# Fitting a nanobody to ribosomal protein uL24

The surface this nanobody covers on bacterial large ribosomal subunit protein uL24 is built from strands and adjoining loops. Lysines and glutamates lie among valine and isoleucine side chains, beside a loop bearing a methionine and a pair of glycines. Every structure and binding outcome here is computed, not measured.

Target sequence: MHVKTGDKVKVIAGKDKGKEGVVTQAFPKTNRVIVEGVNIAKKHARPSQADQMGGIKEIEQAIHVSNVQLIDPATGEATRTGSRIEDGKKVRYNKKTGETIK

Starting nanobody: QLQLVETGGGLVKPGGSLRLSCVVSGFPVGWHSWAWVRQAPGKELEWVSSIIGAGRYIYYEDSVKGRFTISTDNAKNTLYLQMSSLKPEDTAVYYCARRIAGGEIGIGGLDHWGQGTQVTVSS

Here is the predicted structure of the unmutated complex.
């Protein structure tokens, strides 16, 4: 996956297009992520503490990583990323600038 | 590391106002979701309000709608709860907490808590 937990991302497709948020969970096996404030929908679940202690039965649902781009902290702009080897380790790089993403 | 410090509590008469502050250290307040939660003496925790996506979504518990306002100030890295028309039933320790996206909006999914600030509404 081109994004990981802690990355800031921009949604580039779907109903949440244009929204930005931090990746809080990543699911590599399904190529999905949970992004802060993105894809909020009703949770299909049993009664919860929200029914008794207050709260809303809505949560961010995971979205496929094809719908997001990394916001490069160096530029503040969403970008496509690539992978390359630096000093024997796989790193991400900004395809627009060519610079390594930390 | 993430640190949350509540201030602004105190004794206030019914009908009065207070503004609670939660100063956030370690991360920008605009990058996370936040909640206010309260606990009256001898009672369970009760969710009060949440702010999500830097204000894109704001939620209130029914009994505080129209009286309380949650907000953030990125310049001061601070979360606020403006309380007005206070009632004795609002007497509680008020906590700010960080909400992790993917958790329920409310009590669930809160991973870091402040130490709390006491609000007492009494004649």
């Amino acid at each position: 996956m081109h994004v990981k937990t802690g990355d800031k991302v921009k949604v580039i497709a779907g109903k949440d297009k244009g929204k930005e948020g931090v990746v809080t969970q990543a699911f590599p096996k399904t190529n999905r992520v949970i992004v802060e404030g993105v894809n909020i929908a009703k949770k299909h679940a049993r009664p919860s503490q929200a029914d008794q202690m207050g709260g809303i039965k809505e949560i961010e649902q995971a979205i496929h990583v094809s719908n997001v781009q990394l916001i490069d902290p160096a530029t503040g702009e969403a970008t496509r990323t690539g992978s390359r080897i630096e000093d024997g380790k796989k790193v991400r790089y900004n395809k627009k600038t060519g610079e390594t993403i930390k | 590391q993430l640190q949350l410090v509540e201030t602004g509590g105190g004794l206030v008469k019914p009908g009065g106002s207070l503004r609670l502050s939660c100063v956030v250290s370690g991360f920008p307040v605009g990058w996370h979701s936040w909640a206010w939660v309260r606990q009256a003496p001898g009672k369970e925790l009760e969710w009060v309000s949440s702010i999500i996506g830097a204000g894109r979504y704001i939620y209130y518990e029914d009994s505080v709608k129209g009286r309380f306002t949650i907000s953030t100030d990125n310049a001061k890295n601070t979360l606020y709860l403006q309380m007005s028309s206070l009632k004795p039933e609002d007497t509680a320790v008020y906590y700010c907490a960080r909400r992790i996206a993917g958790g329920e909006i409310g009590i669930g999914g809160l991973d870091h808590w402040g130490q709390g600030t006491q609000v007492t509404v009494s004649s």

Numbering is sequential along each chain, rather than by an antibody scheme. In the starting model, the binder's CDR1 and CDR2 loops gather around target Glu36, CDR3 runs along target Ile56 to Glu60, and framework Trp47 meets the target's Met53 loop. This design is the initial running best.

## Trial 1: G102D and E104D

In CDR3, the Gly102 backbone hydrogen-bonds to target Glu60, while Glu104 bonds to target Ser48 and rests against Ile59. With aspartate at both positions, the design ranks far worse and has no reliable placement. Asp102 may be repelled by the target's glutamate.

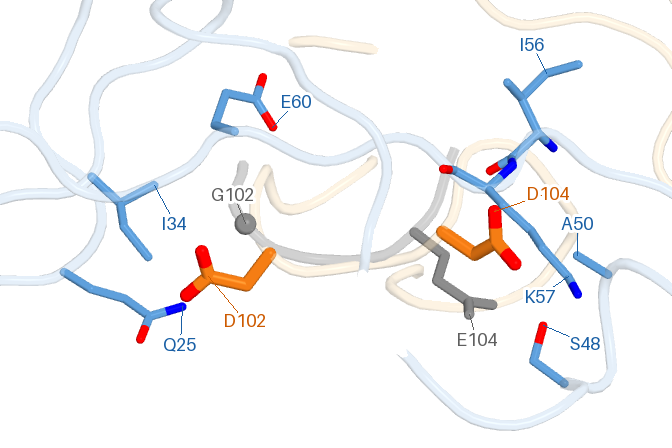
G102D and E104D on the earlier pose, with old side chains gray, new ones orange and target residues, including Ser48 and Glu60, blue. These views use one predicted model apiece and draw its polar contacts as dashes; the description keeps to bonds found in a majority of the models.

## Trial 2: Y57L and I105L

CDR2's Tyr57 hydrogen-bonds to target Lys19 and contacts Ile40. CDR3's Ile105 lies against target Ile56 and Glu58, pairing with their backbone. The calculation strongly disfavors the two leucines, and their contacts are uncertain. Losing the tyrosine's hydroxyl may contribute, since a leucine side chain cannot hydrogen-bond.

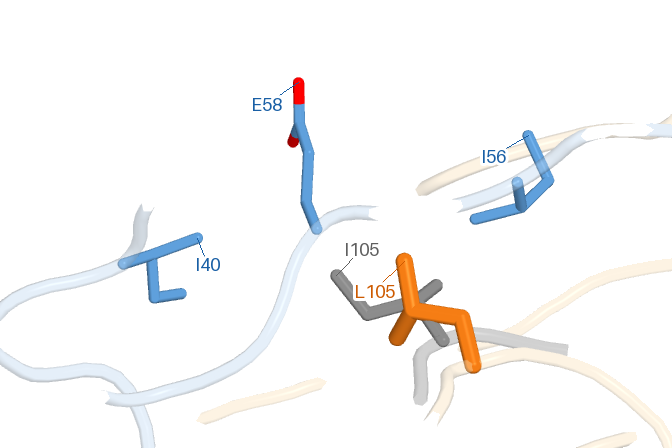
I105L beside target Ile40, Ile56 and Glu58.

## Trial 3: S33N and I52L

CDR1's Ser33 hydrogen-bonds to target Glu36, and CDR2's Ile52 grazes target Glu36, Gly37, Ile40 and Glu60. The variant scores far below the running best. No dependable arrangement emerges, though asparagine may be too long to reproduce serine's bond.

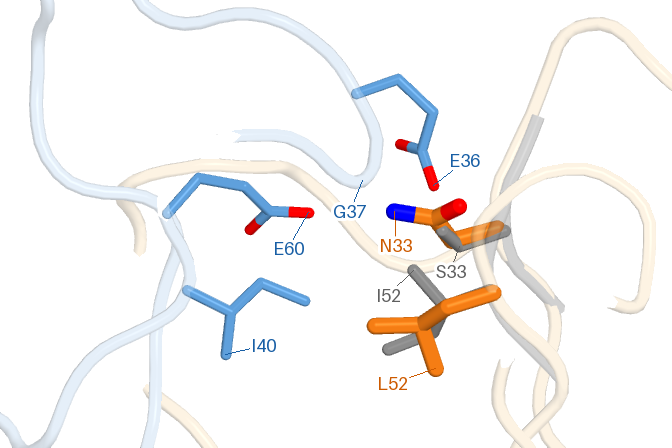
S33N and I52L on the earlier pose, near target Glu36 and Ile40.

## Trial 4: Y57K and A101T

Lysine replaces the tyrosine that meets target Lys19. Threonine replaces CDR3's Ala101, which nestles against target Thr24, Glu36 and Glu60 and bonds to Thr24 through its backbone. The pair ranks far worse, leaving the new contacts unresolved. One plausible cost is placing a lysine opposite another lysine.

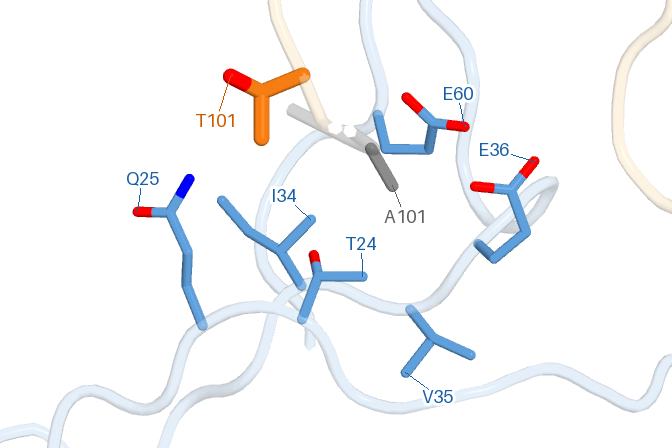
A101T on the earlier pose, among target Thr24, Glu36 and Glu60.

## Trial 5: W31E and I105L

CDR1's Trp31 covers target Lys8 and Val22, while binder Ile105 lies along target Ile56 and Glu58. These mutations are heavily disfavored, and the complex is poorly defined. Glutamate could attract the lysine, but probably cannot replace tryptophan's broad packing surface.

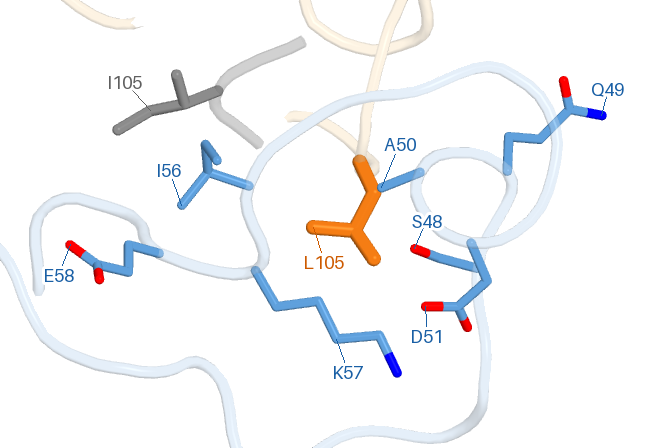
I105L on the earlier pose, near target Ile56 and Glu58.

## Trial 6: Y59L and I105F

CDR2's Tyr59 and CDR3's Ile105 both touch target Ile56; one position loses an aromatic ring and the other gains one. The design ranks worse, without a trustworthy orientation. Both replacements are hydrophobic, so altered shape may be responsible.

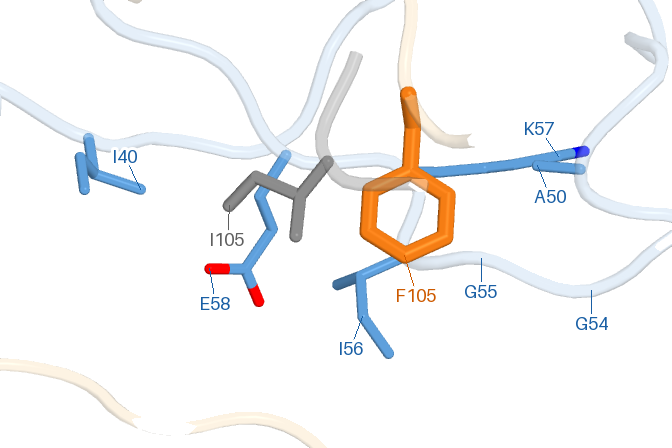
I105F on the earlier pose, near target Ile40, Ile56 and Glu58.

## Trial 7: H32K and A101R

Positive charges replace CDR1's His32, which only brushes target Glu36, and binder Ala101, which contacts target Thr24, Glu36 and Glu60. The result scores far below the running best. No salt bridge can be established from the uncertain model. The charges look complementary, but the long side chains may not fit.

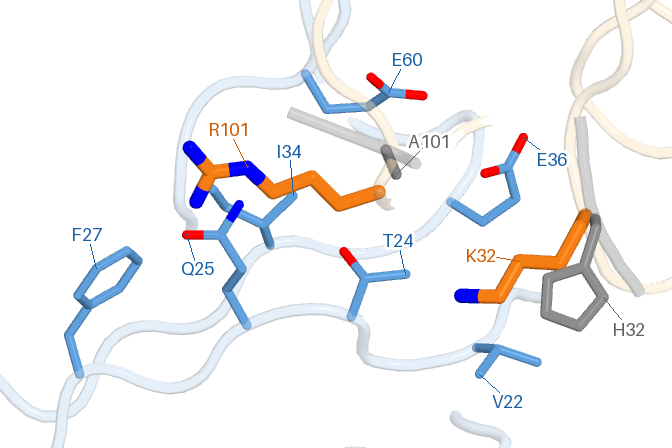
H32K and A101R on the earlier pose, near target Thr24, Glu36 and Glu60.

## Trial 8: R56G and G102S

CDR2's Arg56 leans on target Lys19 and hydrogen-bonds to the backbone of target Glu20 and Gly37. Binder Gly102 bonds to target Glu60. The calculation strongly disfavors the variant and cannot place it reliably. Removing arginine's side chain plausibly sacrifices its bonds, while serine may restrict CDR3's shape.

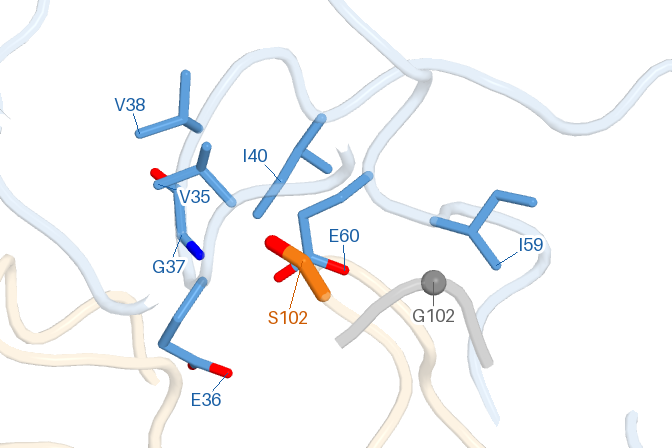
G102S on the earlier pose, near target Glu36 and Glu60.

## Trial 9: A101Q and E104L

Binder Ala101, beside target Thr24, becomes a longer polar residue, and binder Glu104, which touches target Ser48 and Ile59, becomes nonpolar. This combination ranks far worse. Its geometry is unsettled, so crowding by glutamine and loss of the serine contact both remain possibilities.

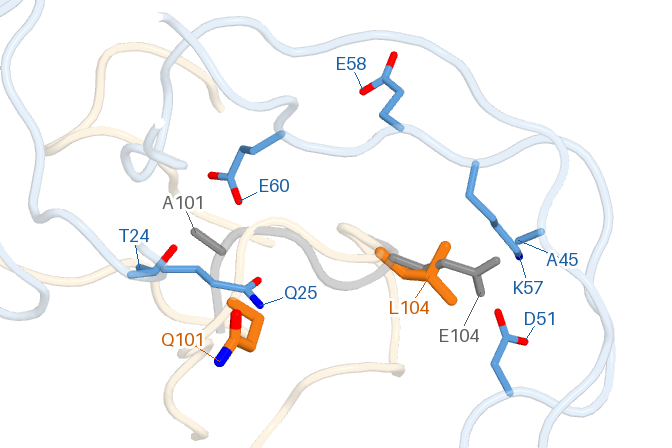
A101Q and E104L with target Thr24, Glu58 and Glu60.

## Trial 10: S33N and R56L

Both mutations replace hydrogen-bonding binder residues: Ser33 reaches target Glu36, and Arg56 reaches the target backbone at Glu20 and Gly37. The design scores far below the running best, with no clear docking position. Leucine's inability to supply arginine's bonds is a likely factor.

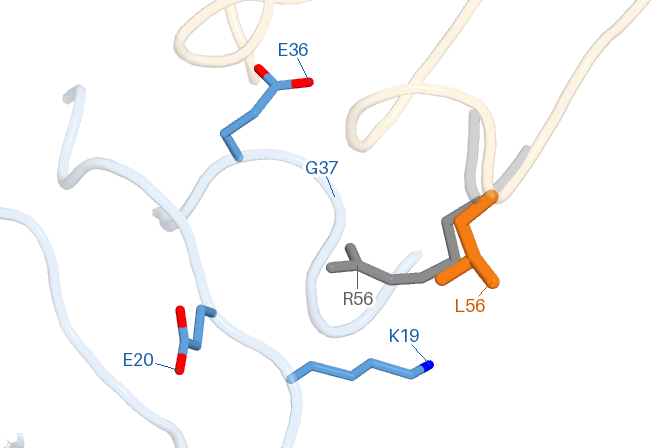
R56L on the earlier pose, near target Lys19, Glu20 and Gly37.

## Trial 11: R56Q and E104S

Shorter, neutral residues replace binder Arg56, beside target Lys19, Glu20 and Gly37, and binder Glu104, beside target Ser48 and Ile59. The pair is strongly disfavored, and its contacts cannot be assigned. Glutamine can donate hydrogen bonds but may lack the necessary reach or charge.

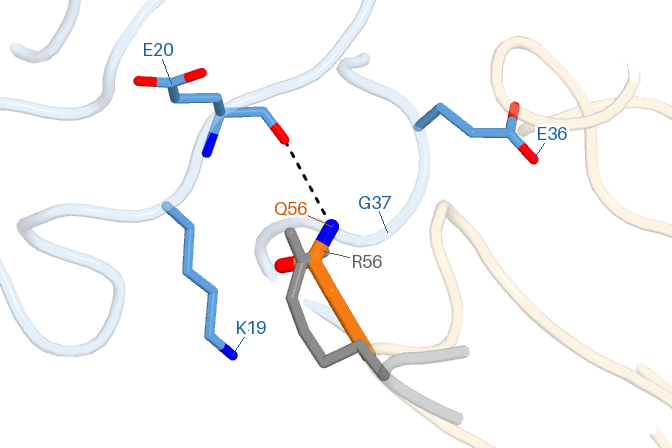
R56Q with target Lys19, Glu20 and Gly37.

## Trial 12: S33Y and G102R

Small binder residues Ser33 and Gly102, bonded to target Glu36 and Glu60 respectively, give way to large ones. The variant ranks far worse and finds no convincing fit. The added bulk may prevent a close approach to the glutamates.

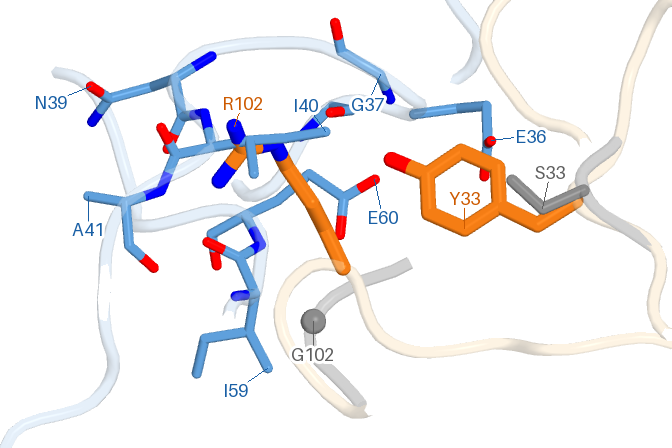
S33Y and G102R on the earlier pose, near target Glu36 and Glu60.

## Trial 13: I105R and G106T

In CDR3, Ile105 pairs with target Ile56 and Glu58, and Gly106 skims target Gly54 and Gly55. The mutations score far below the running best, with the interface undetermined. Arginine may be awkward against the target's isoleucine, or threonine may disturb a bend that glycine allows.

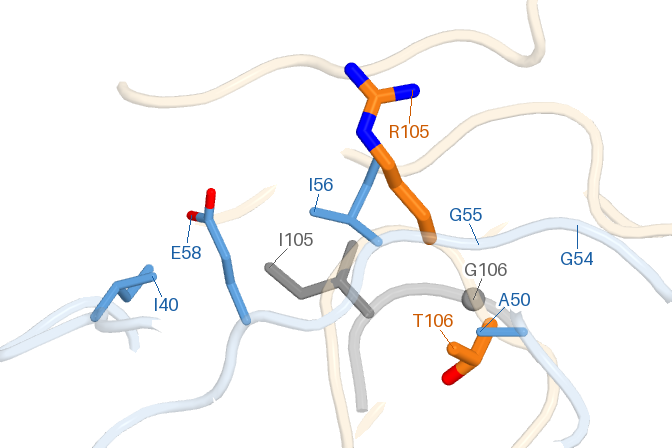
I105R and G106T on the earlier pose, near target Gly55, Ile56 and Glu58.

## Trial 14: G102R and E104W

Large side chains enter CDR3 where Gly102 meets target Glu60 and Glu104 meets target Ser48 and Ile59. The calculation heavily disfavors them and offers no secure placement. Any attraction between arginine and the target's glutamate may be outweighed by crowding.

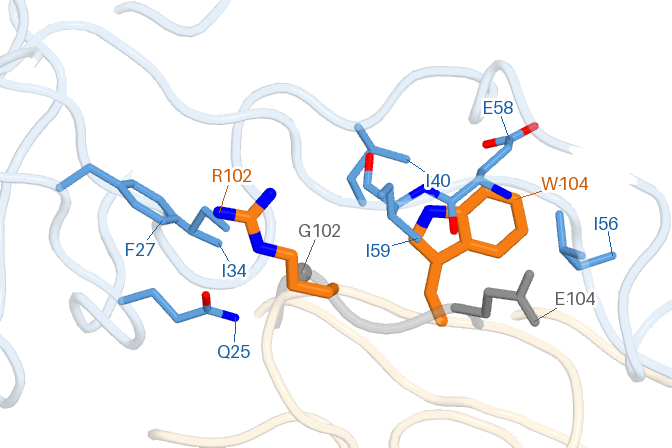
G102R and E104W on the earlier pose, near target Ile56, Glu58 and Ile59.

## Trial 15: S33I and I105T

Binder Ser33, the partner of target Glu36, becomes hydrophobic, while binder Ile105, against target Ile56 and Glu58, becomes smaller and polar. The design ranks far worse. Its contacts are unclear, but isoleucine at position 33 could leave the glutamate without a hydrogen-bond donor.

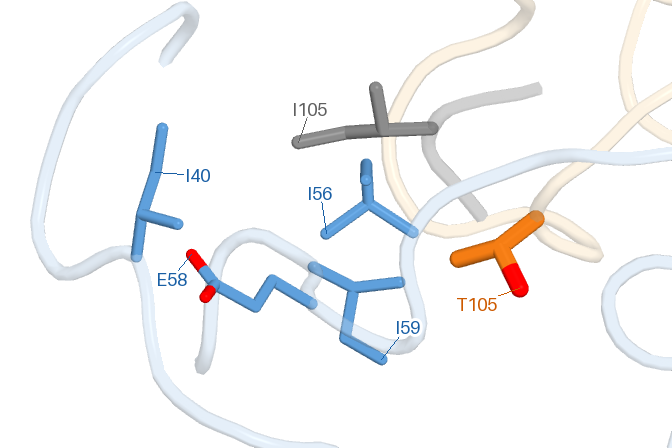
I105T on the earlier pose, near target Ile56 and Glu58.

## Trial 16: G53N and R56E

In CDR2, Gly53 uses its backbone to bond to target Glu36, and Arg56 bonds to the backbone of target Glu20 and Gly37. The variant scores far below the running best and cannot be positioned with confidence. Charge reversal may be costly near target Glu20 and Glu36, and asparagine may also strain the turn.

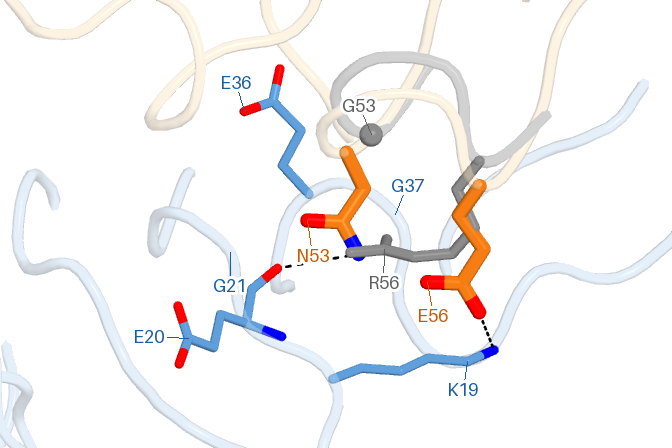
G53N and R56E with target Glu20, Glu36 and Gly37.

## Trial 17: H32Y and I105N

Binder His32 makes glancing contact with target Glu36, whereas binder Ile105 sits closely against target Ile56 and Glu58. Their replacement is strongly disfavored. With no dependable contacts to inspect, the cause is unclear, although tyrosine's bulk or partial burial of asparagine could contribute.

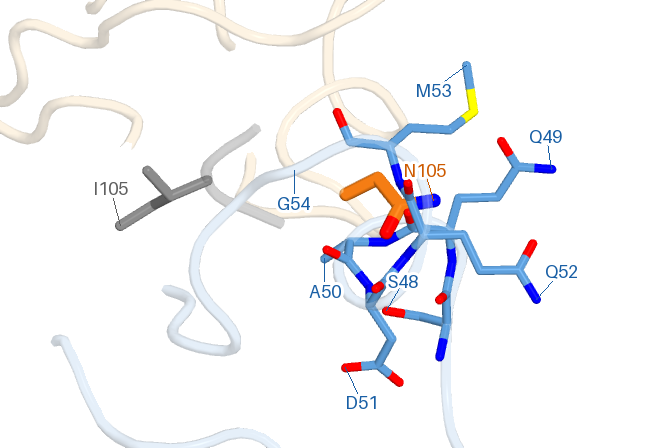
I105N on the earlier pose, near target Ser48 to Gly54.

## Trial 18: A101P and I105P

Prolines replace two CDR3 residues that make backbone hydrogen bonds: Ala101 to target Thr24, and Ile105 to target Ile56 and Glu58. The design ranks better and becomes the running best, carrying both mutations forward.

Pro101 keeps the packing against target Thr24, Glu36 and Glu60, and its backbone now bonds to target Gln25. Pro105 loses the backbone pairing and only grazes target Lys43, Met53, Ile56 and Ile59. Elsewhere, binder Ser33 gains packing against target Glu36, as does binder Ile52 against target Ile40. Binder Arg99 adds a bond to the target's Glu58 backbone, while binder Tyr59 loses its packing against target Ile56.

Proline restricts backbone motion, so the pair may hold CDR3 in a suitable shape that compensates for the lost bonds. Neither mutation can be credited alone.

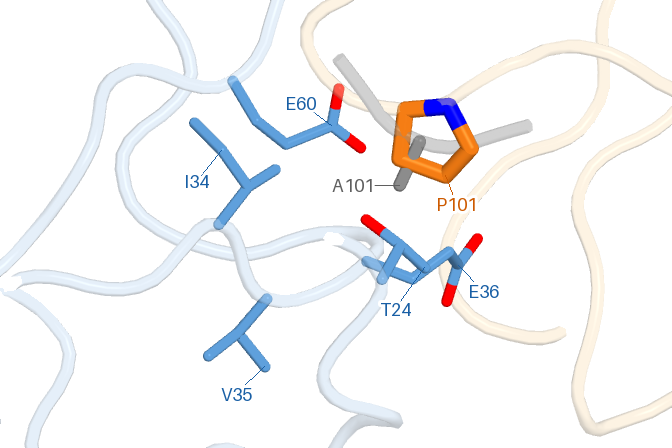
A101P among target Thr24, Glu36 and Glu60.

## Trial 19: G103R and D111E

In CDR3 of the proline-bearing design, Gly103 lightly touches target Ile59, and Asp111 has no persistent target contact. The variant scores above the running best, and both mutations are kept.

Arg103 still only brushes target Ile59, and Glu111 makes no lasting contact. Binder Ile52 loses its packing against target Ile40, but framework Val37 and Leu45 now press against target Met53. The backbone bond between binder Trp47 and that methionine, present at the start, reappears. Direct contacts by the mutated residues do not explain the gain; an indirect change in CDR3's shape is possible.

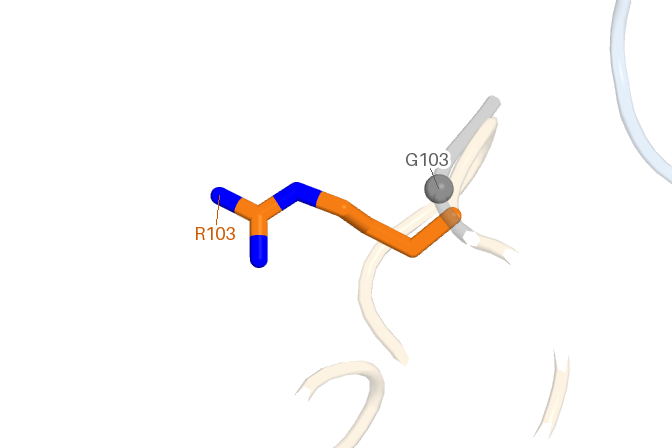
G103R, with no target residue close enough to be drawn.

## The resulting design

The overall best combines A101P, G103R, I105P and D111E. It ranks far better than the start, and its predicted interface is moderately confident.

Final nanobody: QLQLVETGGGLVKPGGSLRLSCVVSGFPVGWHSWAWVRQAPGKELEWVSSIIGAGRYIYYEDSVKGRFTISTDNAKNTLYLQMSSLKPEDTAVYYCARRIPGREPGIGGLEHWGQGTQVTVSS

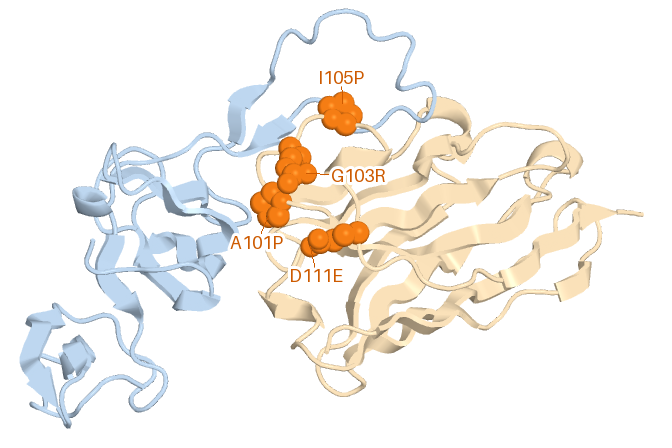
The whole final complex, with the target pale blue, the binder pale orange and side chains that differ from the start as orange spheres.

## What this target wants from a binder

In CDR1 and CDR2, the predictions favor keeping the original chemistry. Aromatic Trp31 covers target Lys8 and Val22, small Ser33 and Gly53 bond to target Glu36, and Arg56 supplies a long donor to the target backbone. Tyr57 combines a bond to target Lys19 with packing against Ile40, and in the final model Tyr59 contacts target Ile56 and Glu58.

In CDR3, they favor Arg99 forming a salt bridge with target Glu60, Gly102 bonding to the same glutamate, and the proline pair. In the final model, Pro101 sits against target Thr24, Glu36 and Glu60, Pro105 against target Gly55 and Ile56, and Glu104 against target Ile59. Hydrophobic binder residues Val37, Leu45, Trp47 and Leu110 surround target Met53. Binder Arg103 and Glu111 are favored together despite little direct contact.

The predictions disfavor designs that enlarge binder Ser33 or Gly102, replace Arg56 or the contacting aromatics, or put the tested residues other than proline at 101 or 105. Because every mutation came with a partner, these individual preferences remain inferences. Overall, the calculation favors a compact, probably stiffened CDR3 and preserved hydrogen bonds over bulky positive residues placed directly against the target's glutamates.